# Nanobody substitutions against a Roadblock/LAMTOR2 domain protein

The target is a Roadblock/LAMTOR2 domain-containing protein from Acidobacteriota.

Target sequence: MFQQILDQLIERVPEALAATFNDRDGDPICSRTIQVSNEGLQLLGAYQHVVKRHLQQAVEEFDRGEVKQVAFATDQHWILMMGAKEQCTLVLVMQREGLLGRARFYMEQAIGALNDEL

Starting nanobody, numbered sequentially along the chain: EVQLVESGGGLVKPGGSLRLSCAASGFTVSGYAMAWFRQAPGKEREFVSAIYRDGKTLYARSVKGRFTISRDNAKNSLYLQMNSLRAEDTAVYYCAAKDSLTGSGWTSEKAYWGQGTLVTVSS

Folding the sequences together gives this model.
């Protein structure tokens, strides 16, 4: 189900530190973590929800479509976010030295499987 | 004091139906996102269904078309109508509530959870 899909994503992305599947409010429905606390994942979900909503507002003001993916870096991590059905979001936290292209590829496969479970 | 109290669990044959209820006190259900989760023996707790403040619903595929989540604001209660029950639906079912304004998550210590009601689907 959701948990097995997240387990596969983390296994296939060696630099992954956590994955979370969030509802339309940005709150985790399901999480897997190697080094990030569950409270940290909840806080990240809340912030990513706000960030995505503001980016979507900006895109709508310019009539440029819908935000599908967001990637940003901190000094320690990459944080990748991709939309799923029902306004759900997949979030992956990974080390800075990771390959973004590989992470995005497996996140897109995970999105397909997660959508099939909605 | 906030409380969520589930009821309506029991033993039912495959193909049968049950309706779970969750009575809320200490808050108004219309102001919250509410959900059902379940936990089968030896398994992790898993998402079943949610209903949000605007009335939109979300279902796990395993229950979609068989289960219906609903909210009765006048009775301050959440319901789960379970039809076409299968053996794999056997679990303890939990009611949960989260306040979208405080950023509480389903799995956070700030979310409200009931104590659970057991559903057993067996021949």
């Amino acid at each position: 189900m959701f948990q097995q899909i997240l387990d596969q994503l983390i296994e296939r992305v060696p630099e992954a530190l956590a994955a979370t599947f969030n509802d339309r409010d940005g709150d985790p429905i399901c999480s897997r973590t190697i080094q990030v606390s569950n409270e940290g994942l909840q806080l990240l979900g809340a912030y990513q929800h706000v960030v995505k909503r503001h980016l979507q507002q900006a895109v709508e003001e310019f009539d440029r479509g819908e935000v599908k993916q967001v990637a940003f870096a901190t000094d320690q991590h990459w944080i990748l976010m991709m939309g799923a059905k029902e306004q759900c979001t997949l979030v992956l936290v990974m080390q800075r030295e990771g390959l973004l292209g590989r992470a995005r590829f497996y996140m897109e496969q995970a999105i397909g499987a997660l959508n099939d479970e909605l | 004091e906030v409380q969520l109290v589930e009821s309506g669990g029991g033993l039912v044959k495959p193909g049968g139906s049950l309706r779970l209820s969750c009575a809320a006190s200490g808050f108004t259900v219309s102001g919250y996102a509410m959900a059902w989760f379940r936990q089968a023996p030896g398994k992790e707790r898993e998402f079943v269904s949610a209903i949000y403040r605007d009335g939109k619903t979300l279902y796990a595929r395993s229950v979609k078309g068989r289960f219906t989540i609903s909210r009765d604001n006048a009775k301050n209660s959440l319901y789960l109508q379970m039809n076409s029950l299968r053996a794999e639906d056997t679990a303890v079912y939990y009611c949960a509530a989260k306040d979208s304004l405080t950023g509480s998550g389903w799995t956070s210590e700030k979310a409200y959870w009931g104590q659970g009601t057991l559903v057993t689907v067996s021949s």

All structures and binding effects here are predictions from computer-generated interfaces, not measurements.

## 1. Binder positions 52 and 107

With Y to M at position 52 (CDR2) and T to S at position 107 (CDR3), the binder is predicted to bind the target far less readily. Its Y52 hydrogen-bonds to target D23 and lies against the D23, R24 and D25 loop, while its T107 only grazes target P28. The variant cannot be placed reliably on the target. Losing the tyrosine is the likelier cause, though the substitutions are not separated here. The starting design remains the baseline.

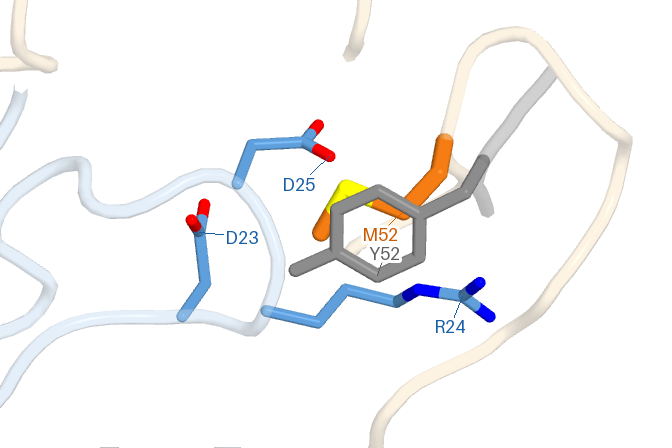
Y to M at position 52, with the old side chain gray, the new one orange and target D23, R24 and D25 blue. In every panel, a dashed line is a polar contact in that particular model; the text counts only contacts that most of the models share.

## 2. Binder position 104

What S to G at position 104 does is leave predicted binding about as it was. Either residue at this CDR3 site merely brushes target D27 and Q42, so the serine hydroxyl appears dispensable. The baseline is unchanged.

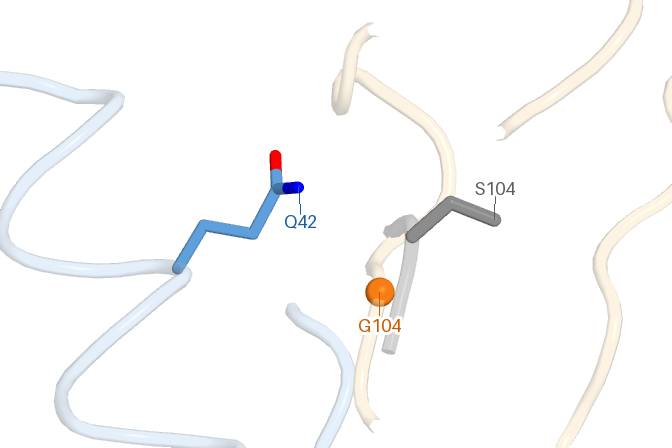
S to G at position 104, beside target Q42.

## 3. Binder positions 52 and 104

The variant with Y to A at position 52 and S to G at position 104 loses much of its predicted affinity. No dependable complex emerges. Since the glycine alone is neutral, the alanine is probably responsible: a methyl group can neither cover the target's D23 to D25 loop nor hydrogen-bond to it. Neither substitution is kept.

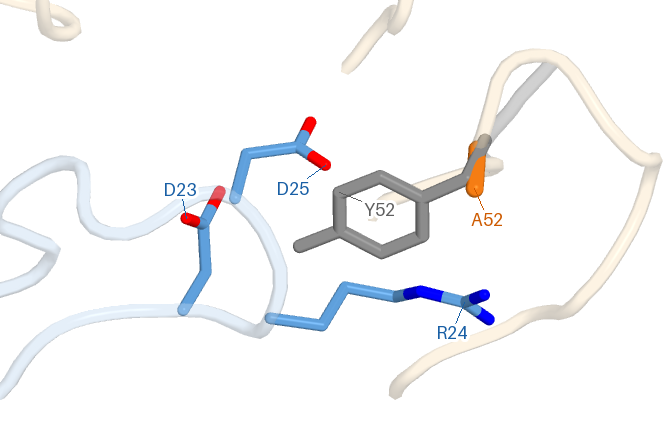
Y to A at position 52, overlaid on the baseline pose, with target D23, R24 and D25.

## 4. Binder position 52

With Y to L at position 52, the binder is expected to bind far less readily. Its placement becomes uncertain, and this time position 52 alone is responsible. Leucine is sizeable and hydrophobic but has no flat ring or hydroxyl, which suggests that the polar loop around target D23 needs more than bulk. The tyrosine stays.

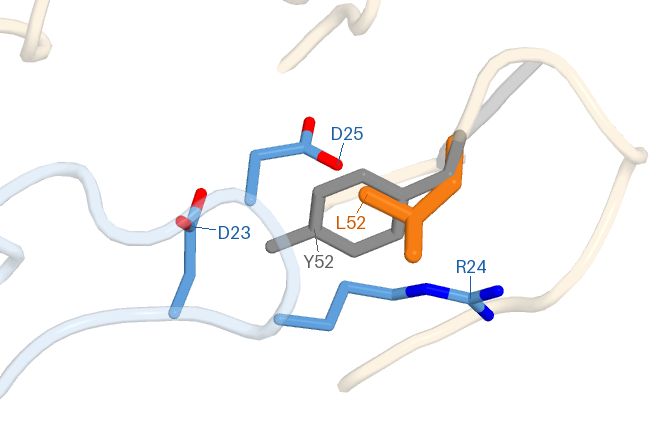
Y to L at position 52, overlaid on the baseline pose, with target D23, R24 and D25.

## 5. Binder positions 100 and 104

What S to Y at position 100 and S to G at position 104 do together is boost predicted binding. In CDR3, Y100 hydrogen-bonds to target D25 as the serine does, and also rests against it. Binder G104 still only skims target D27 and Q42. As the glycine is neutral alone, the gain probably comes from the tyrosine, which may cover more surface without giving up the polar contact. Both substitutions enter the new baseline.

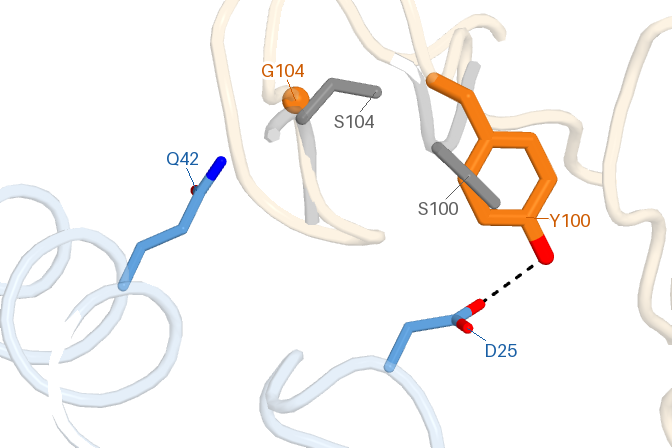
S to Y at position 100 and S to G at position 104, with target D25 and Q42.

## 6. Binder positions 54 and 103

The variant with D to N at position 54 (CDR2) and G to A at position 103 (CDR3) loses predicted affinity sharply. In the baseline, binder D54 forms a salt bridge with target R24, and binder G103 lightly touches target Q42. The variant has no trustworthy pose. Asparagine removes the charge that pairs with the arginine, and alanine may restrict the loop's backbone; either could account for the loss. Both are dropped.

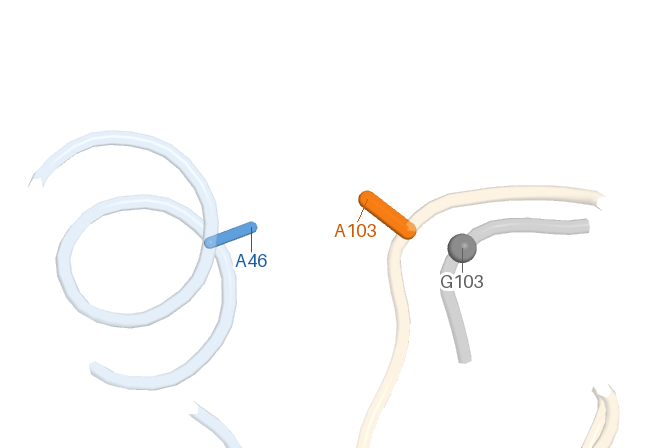
G to A at position 103, with target A46.

## 7. Binder positions 105 and 107

With G to Q at position 105 and T to Q at position 107, the binder is predicted to bind less readily. Both original CDR3 residues make only marginal contact. Binder Q105 now presses against target D27, P28 and Q42, and binder Q107 hydrogen-bonds to the backbone of target I29. These added contacts do not explain the decline; replacing a flexible glycine may carry a cost. The baseline stands.

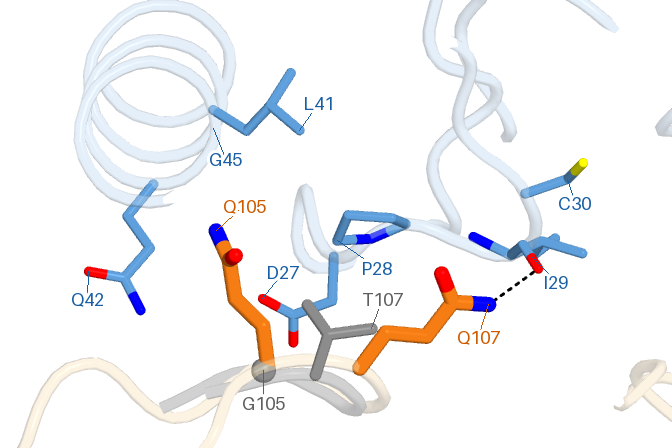
G to Q at position 105 and T to Q at position 107, with target D27, P28, I29, Q42 and their neighbours.

## 8. Binder position 105

What G to N at position 105 does is reduce predicted binding. The glycine's faint contacts with target D27 and Q42 give way to equally faint ones with target H49 and V50. Elsewhere, binder L58 leaves target C88, and the charge of binder K56 is no longer close to target R24. Such distant changes suggest a shifted pose, perhaps because the loop's shape depends on glycine. G105 is retained.

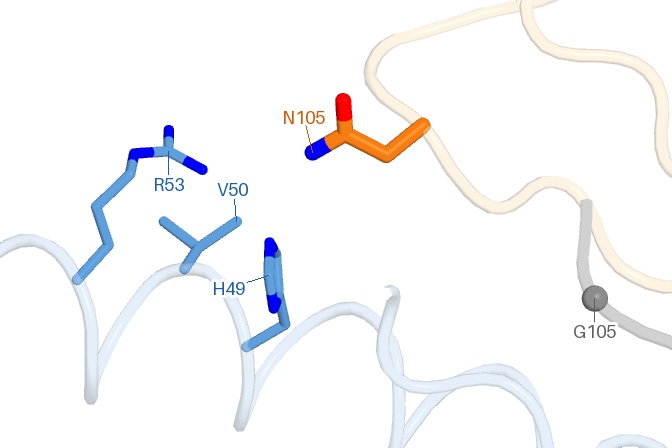
G to N at position 105, with the baseline binder overlaid on the new pose near target H49, V50 and R53.

## 9. Binder positions 52 and 100

The variant with Y to F at position 52 and Y to F at position 100 loses predicted affinity. Each substitution removes only a hydroxyl. Binder F52 still covers target D23, R24 and D25 but lacks the hydrogen bond to D23, while binder F100 has no lasting target contact. A salt bridge gained between binder R61 and target E117 does not compensate, nor does separating the like charges of binder K56 and target R24. At least one hydroxyl appears to matter, and both tyrosines stay.

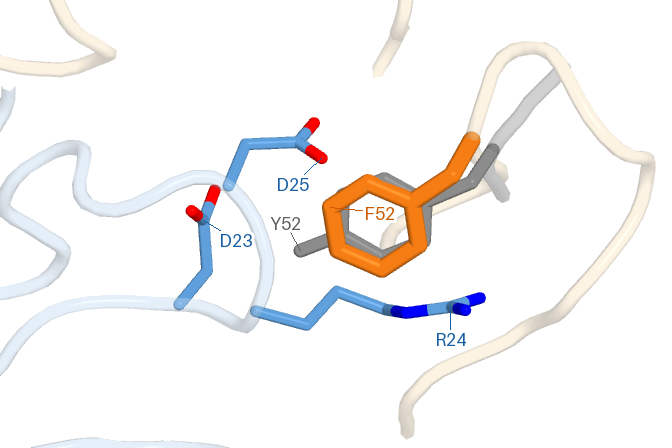
Y to F at position 52, with target D23, R24 and D25.

## 10. Binder positions 33 and 100

With A to Q at position 33 (CDR1) and Y to E at position 100, the binder is expected to bind far less readily. Binder A33 just reaches target D25, the residue that binder Y100 engages. No reliable pose results. Glutamate could repel that aspartate and glutamine could crowd it, but their effects cannot be separated. Neither is carried forward.

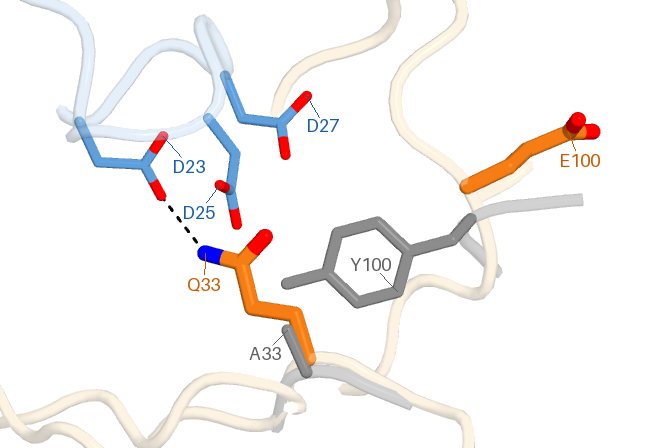
A to Q at position 33 and Y to E at position 100, with target D23, D25 and D27.

## 11. Binder position 33

What A to N at position 33 does is greatly reduce predicted binding. Alanine hardly contacts target D25, yet this modest, uncharged enlargement leaves the complex poorly defined. There may simply be little room at this site. The baseline keeps alanine.

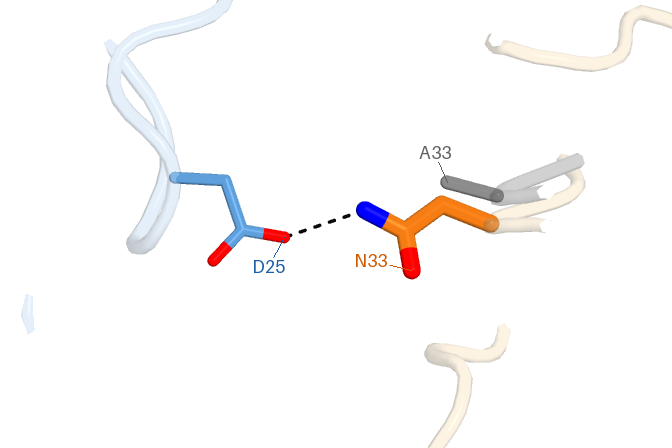
A to N at position 33, beside target D25.

## 12. Binder position 33

The variant with A to E at position 33 loses a great deal of predicted affinity. Again there is no convincing pose. Glutamate would bring negative charge toward target D25, but neutral asparagine also fares badly, so size is the simpler shared explanation. The substitution is discarded.

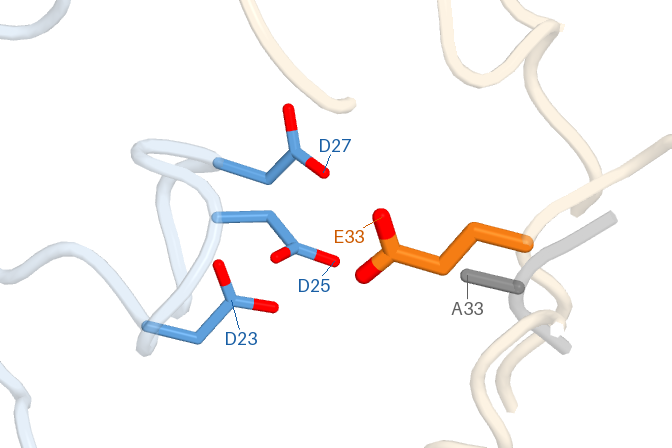
A to E at position 33, with target D23, D25 and D27.

## 13. Binder position 58

With L to N at position 58 (CDR2), the binder is predicted to bind much less readily. The leucine sits against target E86 and C88, whereas the variant finds no well-supported placement. Asparagine is roughly similar in size but polar, which points to a need for nonpolar contact here. The leucine remains.

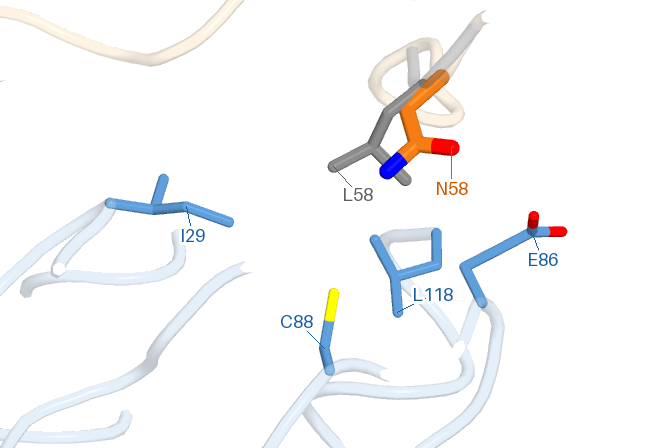
L to N at position 58, with target I29, E86, C88 and L118.

## 14. Binder position 104

What G to E at position 104 does is weaken predicted binding. Glutamate still grazes target Q42 but no longer reaches target D27. Binder K56 also comes away from target R24, and binder L58 from target C88. Since serine and glycine are both tolerated, the longer, acidic side chain may displace the binder from the target's aspartates. The baseline keeps G104.

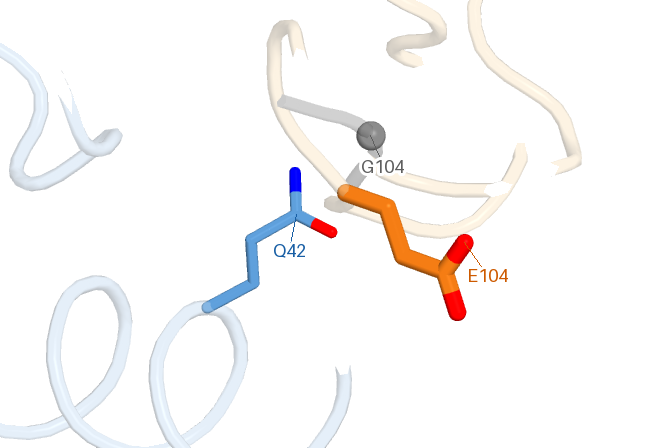
G to E at position 104, beside target Q42.

## 15. Binder positions 103 and 104

The variant with G to S at position 103 and G to Y at position 104 suffers a large loss of predicted affinity. Both glycines lie in slight contact with target Q42, and the variant cannot be positioned with confidence. This fits a CDR3 stretch that needs small, flexible residues, although neither substitution is isolated. Both are set aside.

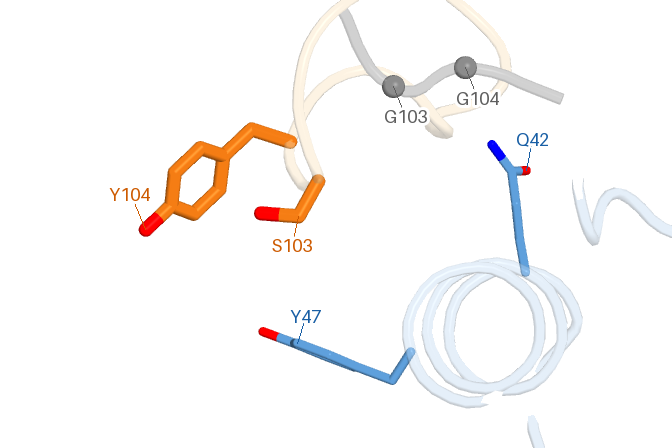
G to S at position 103 and G to Y at position 104, overlaid on the baseline pose, with target Q42 and Y47.

## 16. Binder position 108

With S to E at position 108 (CDR3), the binder is predicted to bind about as before. The serine's backbone hydrogen bond to target Q42 disappears, and glutamate makes no persistent contact. Binder Y100 also loses its hold on target D25. Meanwhile, binder K110 settles against target Q42, and the like charges of binder K56 and target R24 separate. These changes may offset one another, so the Y100 contacts do not seem essential in every pose. The baseline is unchanged.

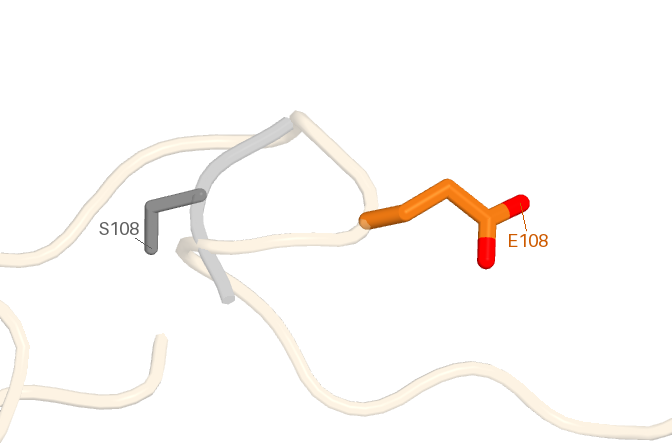
S to E at position 108, with the baseline binder overlaid on the new pose and no target residue near enough to draw.

## 17. Binder position 107

What T to F at position 107 does is improve predicted binding. Where threonine only brushes target Q42, phenylalanine lies against target I29 and its backbone hydrogen-bonds to Q42. Binder F47 already contacts that isoleucine, so the new ring plausibly extends a hydrophobic patch. This variant becomes the baseline.

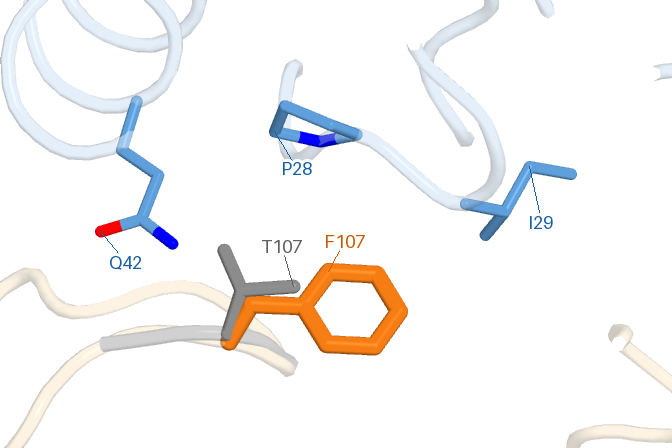
T to F at position 107, with target P28, I29 and Q42.

## 18. Binder position 98

The variant with K to R at position 98 (CDR3) loses much of its predicted affinity. Arginine preserves the salt bridges to target D23, D25 and D27 and still rests on D27. However, close packing against D25 is lost, as is the backbone hydrogen bond from binder F107 to target Q42. These small changes only partly explain so large a drop; the broader guanidinium group may fit the aspartate cluster poorly. The lysine stays.

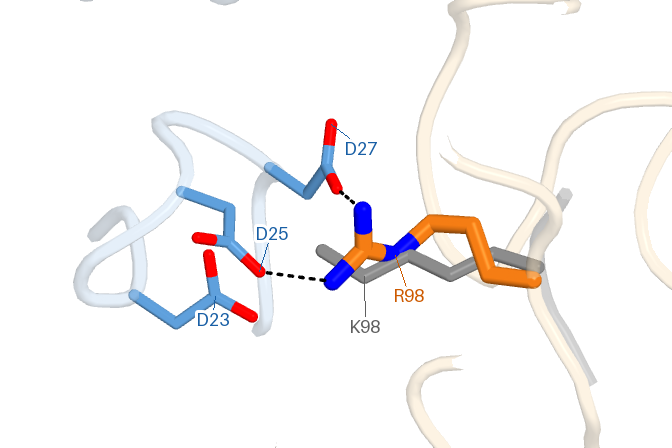
K to R at position 98, with target D23, D25 and D27.

## The resulting design and what the target favors

The best design is variant 17, carrying S to Y at position 100, S to G at position 104 and T to F at position 107. It is predicted to bind far better than the starting nanobody, with moderate confidence in the modelled interface.

Final sequence: EVQLVESGGGLVKPGGSLRLSCAASGFTVSGYAMAWFRQAPGKEREFVSAIYRDGKTLYARSVKGRFTISRDNAKNSLYLQMNSLRAEDTAVYYCAAKDYLTGGGWFSEKAYWGQGTLVTVSS

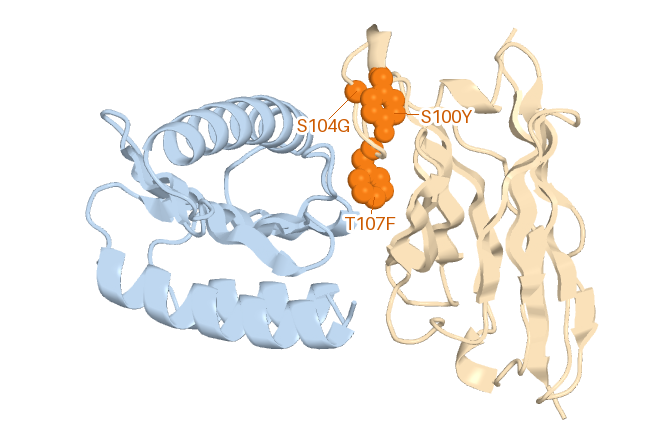
The final complex, with the target pale blue, the binder pale orange and the side chains that differ from the start as orange spheres.

The predictions favor a binder that closely complements the target's charged loop from D23 to D27. On the binder, that means lysine at 98 among the target's aspartates, and tyrosines at 52 and 100, whose rings and hydroxyls can combine packing with hydrogen bonding. An acidic residue at 54 probably helps by pairing with target R24, though it is never changed alone. Beside this polar centre, the predictions favor hydrophobic side chains: leucine at 58 against target E86 and C88, and phenylalanine at 107 against target I29.

Binder W106 hydrogen-bonds to target D23, and the framework extends the modelled interface: binder E44 meets target R32, binder R45 and F47 meet the target's N-terminal helix, and binder R61 and K64 meet its C-terminal end. The side-chain preferences of these positions are untested.

The predictions also favor staying small at several binder positions with little direct contact: alanine at 33, glycine or serine at 104, and glycine at 105 and possibly 103. They disfavor aliphatic replacements at 52, a polar amide at 58, glutamate at 33 or 104 near the target's acidic loop, and arginine at 98, even though it conserves the charge.